A binder for the Ada metal-binding domain-containing protein from Shinella faced a problem of polar recognition. The site considered here was built mostly from loops and lined with arginine, lysine and serine, groups that water already solvates well and that need suitable partners once covered.

Target sequence: MDNQDDDRLWTALTERDKGQDGVYAVASSGIYCRFGCPSRPPLRKNVRFYAAAAEASDAGYRACKRCKPDQPAARICQVRSKPDRF

Starting binder, a 65-residue minibinder: PEGAMARYTEIVKEGPEEKAKEAKALAEELVKNGMKKEVIDVLQDNADNVSDAIWNEVMDVIDEQ

Modelled complex:
């Protein structure tokens, strides 16, 4: 089951490519991360790639609490704000 | 042994980056004693507060063993 997608995804991991879809799971820690996680890259032998966070979660991995791959990457501040006291 | 997990937890929760080497040494000891899951759980429970240096050093221990 060798494929070129694993080499491409590994490169995206090491380059912290935030535009790469999917997640990577680390067998040694049991944690999955989004591409672009600020943590130091893991050993390649411990990494497995998944197309989405749900697939890594179904495989028994937990979401990394630093990069939060189970949440949207972008958060937009509320543009309209109105105090209730008025 | 009785205090190693408690000291490690304290460092992760409140320790400055200069404690990263101490955290690494405690993590190595705890992992050798079969407590790898607990070491990881403490990091995850404190991920918003833990320094990058402590996180990276402890995760390196986990990843290499």
């Amino acid at each position: 089951m060798d494929n070129q997608d694993d080499d491409r995804l590994w490169t995206a991991l090491t380059e912290r490519d935030k535009g790469q879809d999917g997640v990577y799971a680390v067998a040694s820690s049991g944690i999955y991360c989004r591409f672009g996680c600020p943590s130091r890259p893991p050993l390649r032998k411990n990494v497995r790639f998944y197309a989405a966070a749900a697939e890594a979660s179904d495989a028994g991995y937990r979401a990394c609490k630093r990069c939060k791959p189970d949440q949207p990457a972008a958060r937009i501040c509320q543009v309209r704000s109105k105090p209730d006291r008025f | 042994p009785e205090g190693a997990m408690a000291r490690y937890t304290e460092i992760v929760k409140e320790g400055p980056e200069e404690k990263a080497k101490e955290a690494k040494a405690l993590a190595e000891e705890l992992v050798k004693n079969g407590m790898k899951k607990e070491v990881i759980d403490v990091l995850q429970d404190n991920a918003d507060n833990v320094s990058d240096a402590i996180w990276n050093e402890v995760m390196d221990v986990i990843d290499e063993q």

The binder presented its third and fourth helices and the loop between them. All structures and binding changes described here came from a model's predictions for each variant, not from measurement. Each step applied replacements to the incumbent, the best design up to that point.

After Glu57Phe and Asp60Gly, predicted binding was about unchanged. Binder Asp60 had lain against target Arg40 in a salt bridge, and Glu57 had grazed the same arginine. Neither new residue held a steady contact, so that bridge appeared dispensable in this setting.

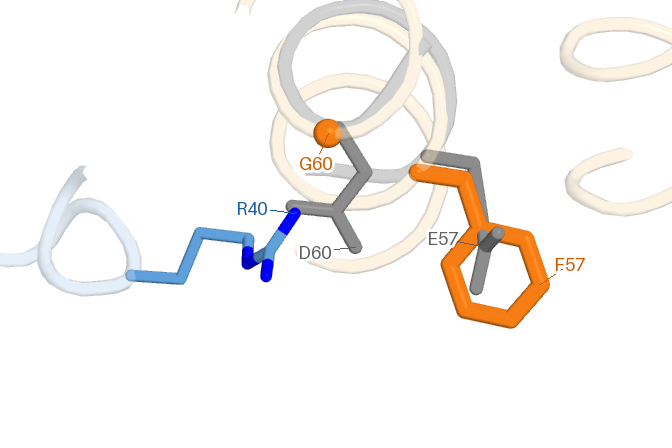
Asp60Gly and Glu57Phe beside target Arg40, with old side chains in gray, new ones in orange and target residues in blue. These views use one predicted model apiece and draw its polar contacts as dashes; the discussion ignores those that don't recur across predictions.

Following Asp48Glu and Glu57Ser, the modelled complex was about equally stable. The longer carboxylate at binder position 48 kept the salt bridge to target Lys68, whose flexible side chain could plausibly adjust. Ser57 gave up only a marginal touch on Arg40.

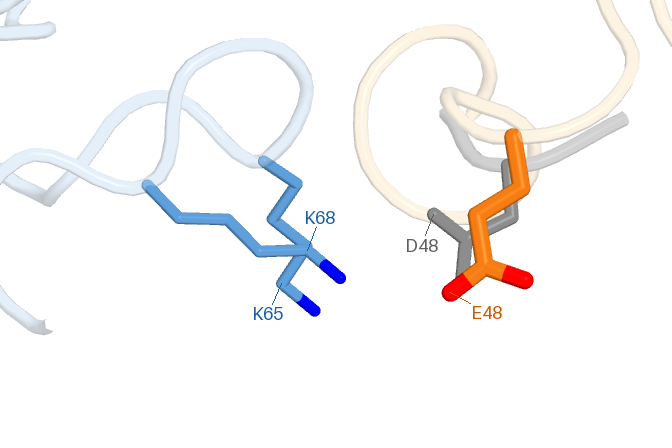
Asp48Glu with target Lys65 and Lys68.

With Ala47Ile and Asp63Gln introduced, predicted affinity fell. Binder Asp63 had hydrogen-bonded to target Ser28, Asn46 and the Leu43 backbone while resting on Pro42 and Leu43; glutamine retained only the Pro42 contact. Ile47 extended alanine's packing from target Lys65 to Arg66, but the neighboring Asp48 lost its bridge to Lys68. Either disturbance could have contributed.

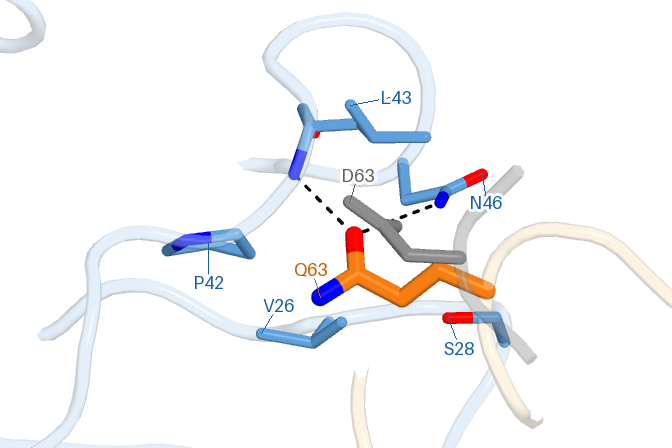
Asp63Gln with target Ser28, Pro42, Leu43 and Asn46.

Relative to the incumbent, Asp41Glu and Gln44Val weakened the computed interaction. Binder Glu41 failed to keep aspartate's salt bridge with target Arg62. Val44 still packed on target Ile31, but had no amide to repeat glutamine's hydrogen bonds to the backbone of Ala63 and Lys65. Binder Asp45 took over Arg62, while other contacts, including the Asp48 bridge, lapsed.

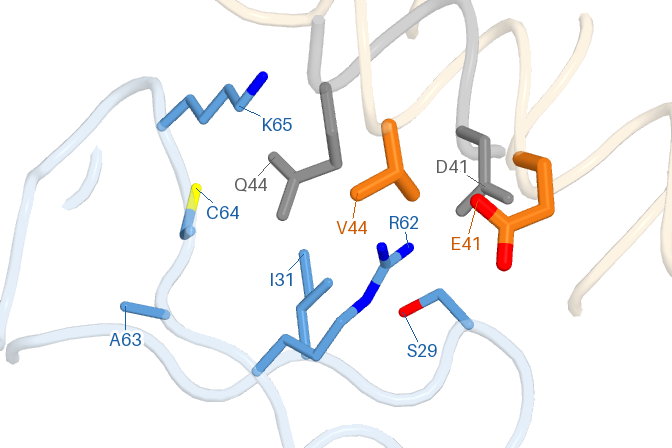
Gln44Val and Asp41Glu with target Ile31, Arg62, Ala63 and Lys65.

Lys36Glu, Ala47Met and Asp60Glu together made predicted binding far weaker. The original binder residues had engaged the target's Ser28 backbone, Lys65 and Arg40, respectively. The variant could not be placed reliably on the target, so no contacts were available to explain the loss.

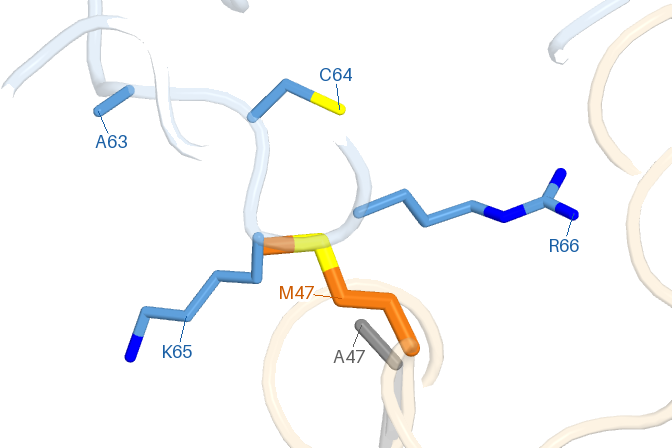
Ala47Met, laid onto the earlier design's pose, with target Ala63, Cys64, Lys65 and Arg66.

Binding after Lys36Leu and Glu64Asp was predicted to stay much the same. Binder Leu36 merely brushed target Ser28, surrendering lysine's backbone hydrogen bond, and Ile62 also lost its packing there. Asp64, like the glutamate before it, only skimmed target Leu43. The lysine's hydrogen bond seemed to matter little.

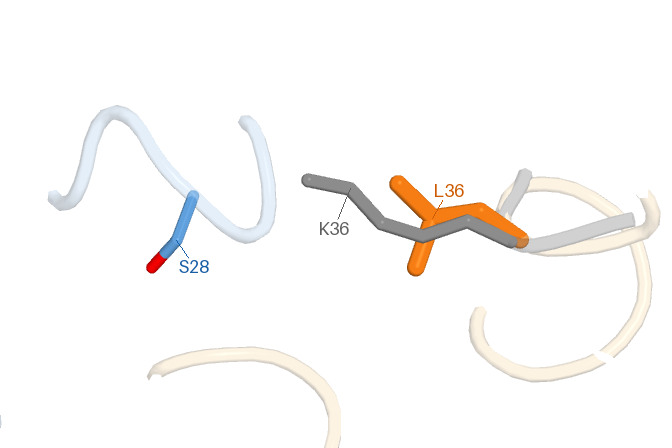
Lys36Leu beside target Ser28.

Following Lys36Ser and Asn56Asp, the computed complex was more stable, and this variant became the incumbent. Binder Asp56 preserved asparagine's packing on target Arg40 and its hydrogen bond to that residue's backbone, while adding a salt bridge to Arg66. Ser36 made no lasting contact. Both replacements made the binder more negative, which probably suited so basic a site, although their shares could not be separated.

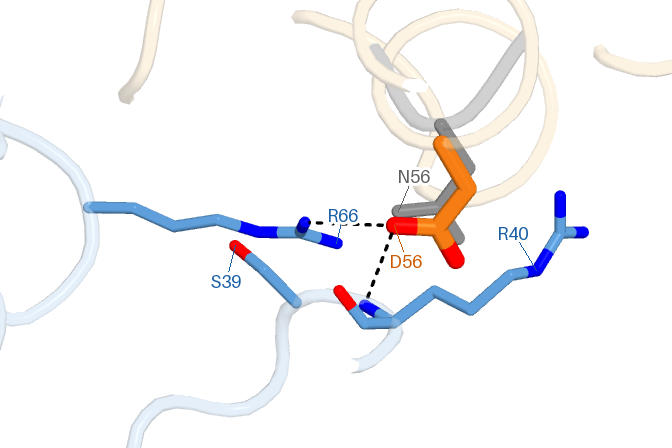
Asn56Asp with target Ser39, Arg40 and Arg66.

With Asp48Thr and Asp63Glu introduced, modelled affinity dropped. Binder Thr48 abandoned target Lys68. Glu63 still reached Asn46 and lay on Pro42 and Leu43, but missed the hydrogen bonds to Ser28 and the Leu43 backbone, suggesting that length mattered as well as charge. Farther along the helix, Asp56 lost Arg66, and Glu57 lost a bridge it had formed with Arg40 in the incumbent.

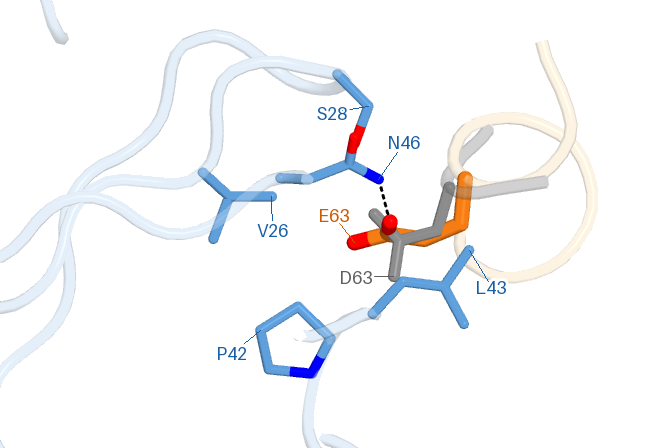
Asp63Glu with target Ser28, Pro42, Leu43 and Asn46.

Relative to the incumbent, Glu10Ala, Ser36Ile and Glu64Ala strengthened the predicted interaction, and all were carried forward. The contacts did not explain the gain. Binder position 10, in the first helix, had no steady contact before or after; Ile36 only grazed target Ser28, and Ala64 remained at the fringe of Leu43. Since acidic groups had been removed, overall negative charge was evidently an incomplete guide.

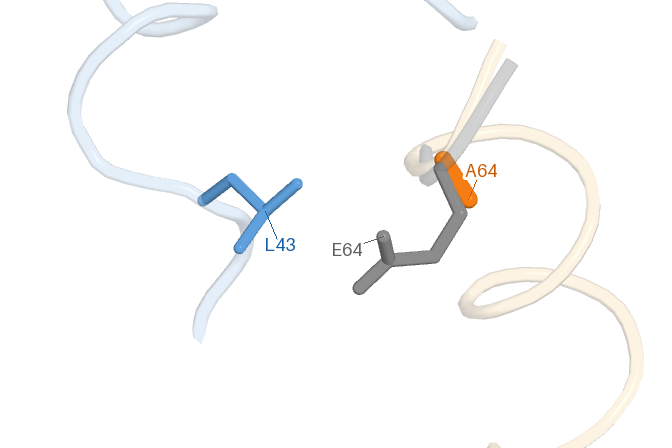
Glu64Ala beside target Leu43.

Asp48Asn and Glu57Lys made computed binding much weaker. Binder Asn48 kept aspartate's shape without its charge, and the bridge to target Lys68 dwindled to a passing touch. Lys57 replaced the bridge to Arg40 with a positive charge that arginine would be expected to repel. A new pairing of binder Asp45 with target Lys65 did not make up the difference.

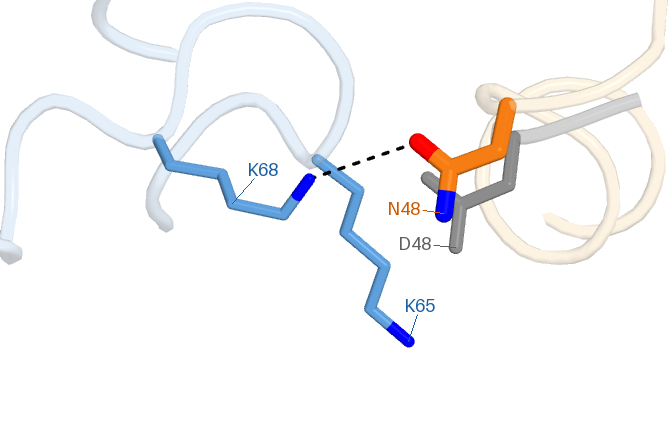
Asp48Asn with target Lys65 and Lys68.

Binding after Asp41Tyr and Asp63Ile was predicted to be greatly reduced. No dependable arrangement of the complex emerged. The replacements had removed the binder carboxylates serving target Arg62 and the Ser28 and Asn46 region, perhaps leaving polar groups without partners.

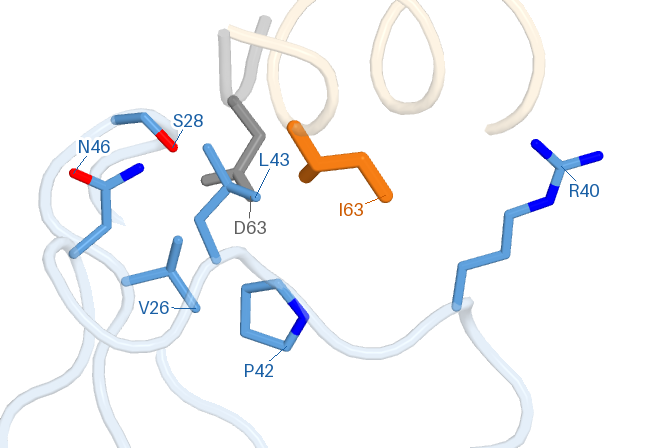
Asp63Ile with target Ser28, Pro42, Leu43 and Asn46.

Following Ala47Gln and Asp63Val, the modelled complex was far less stable. Its geometry was too uncertain to interpret. Valine's side chain could not have supplied the hydrogen bonds of binder Asp63, and glutamine may have crowded target Lys65 where alanine had fitted.

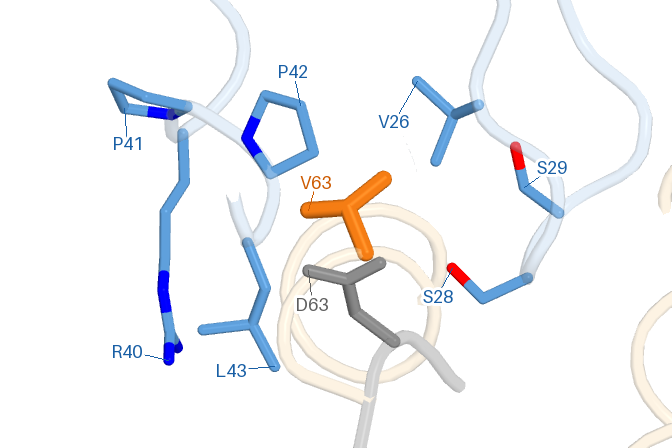
Asp63Val with target Ser28, Pro42 and Leu43.

With Asp52Gln and Ile62Gln introduced, predicted affinity fell sharply. Binder Gln62 added hydrogen bonds to target Ser28 and the Ser29 backbone where isoleucine had simply packed, but Gln52 lost the salt bridge to Arg66. That arginine instead bonded to the binder backbone at Ala47 and Val50, and binder Lys37 approached the like-charged Arg62. The added hydrogen bonds apparently could not offset the lost charge pairing or hydrophobic packing.

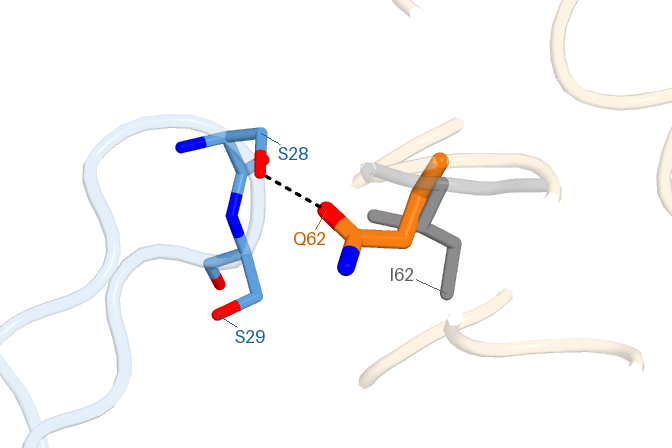
Ile62Gln with target Ser28 and Ser29.

Relative to the incumbent, Ile40Val and Glu57Asp made the computed interaction stronger, giving a new incumbent. Each shortened a binder side chain while preserving its role: Val40 packed on target Ser29, and Asp57 bridged to Arg40. A closer fit or reduced flexibility was conceivable, but the contacts offered no clear reason, and Lys37 sat near target Arg62 despite their like charges.

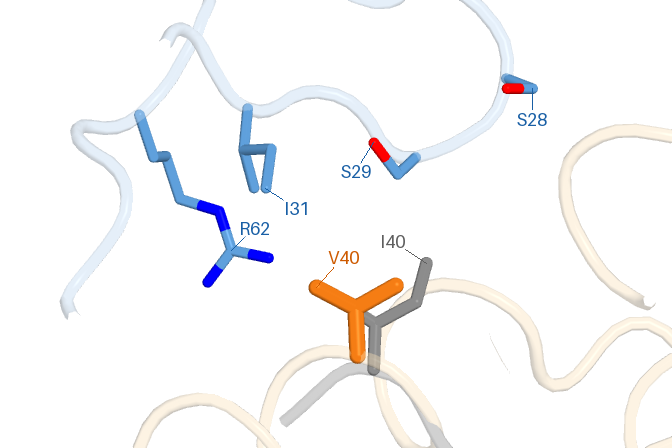
Ile40Val with target Ser28, Ser29, Ile31 and Arg62.

Val40Tyr and Asp63Tyr made predicted binding far weaker. The model found no convincing placement for the binder. Aromatic rings were probably too bulky for one or both of the spaces that valine had filled beside target Ser29 and aspartate beside Pro42.

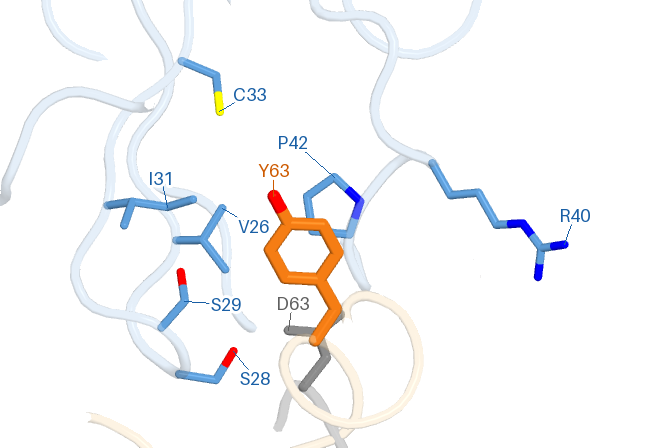
Asp63Tyr with target Ser28, Ser29, Arg40 and Pro42.

Computed binding after Asp48Ser, Asp56Gln and Met59Tyr was much reduced. Binder Ser48 lost target Lys68, and Gln56 lay on Arg40 without bonding to its backbone. Tyr59, like methionine, made only glancing contacts. Binder Gln44 also lost its hydrogen bond to target Ala63, and gains elsewhere, including an Asp45 bridge to Lys65, were insufficient.

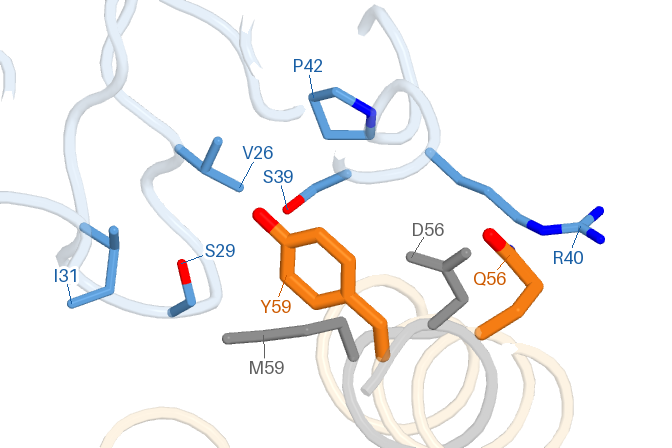
Asp56Gln and Met59Tyr with target Val26, Ser29, Ser39 and Arg40.

The best design overall was therefore the incumbent produced by Ile40Val and Glu57Asp, which also carried Ala10, Ile36, Asp56 and Ala64. It was predicted to bind far better than the starting design, with a confidently modelled interface.

Final sequence: PEGAMARYTAIVKEGPEEKAKEAKALAEELVKNGMIKEVVDVLQDNADNVSDAIWDDVMDVIDAQ

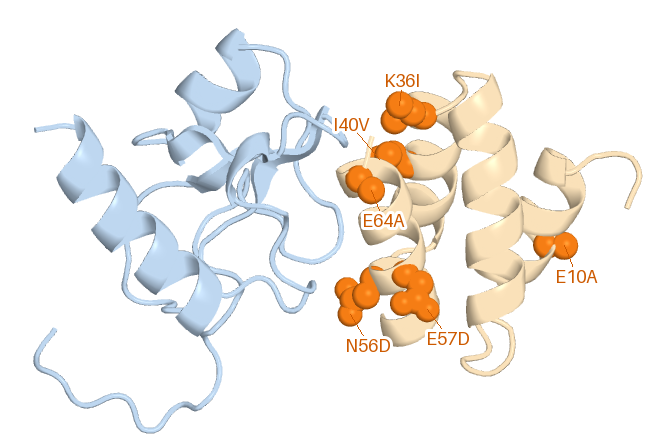
The final complex, with the target in pale blue, the binder in pale orange and side chains differing from the start as orange spheres.

The predictions favored well-placed carboxylates facing the target's basic residues: binder Asp41 at Arg62, Asp52 at Arg66, aspartate or glutamate at position 48 for Lys68, and Asp56 and Asp57 at Arg40. Asp56 ended by engaging that arginine's backbone, its Arg66 bridge having lapsed, while the Asp60 bridge had appeared expendable. Asp63 was the most consistent preference, its short side chain fitting among target Ser28, Leu43 and Asn46. Every variant replacing it fared worse, although each carried another replacement too.

Around these charges, the predictions favored binder Gln44 for the target backbone at Ala63 and Lys65, a small Ala47 against Lys65, and aliphatic Val40 and Ile62 over Ser29. Trp55, bonded to target Ser39 and packed on Cys64 and Arg66, was never varied. Positions 36 and 64 accepted several kinds of side chain. The changes to avoid, as far as combined replacements could show, were neutralizing positions 48 or 52, placing lysine at 57, adding bulk at 40 or 47, and altering the length or charge of Asp63.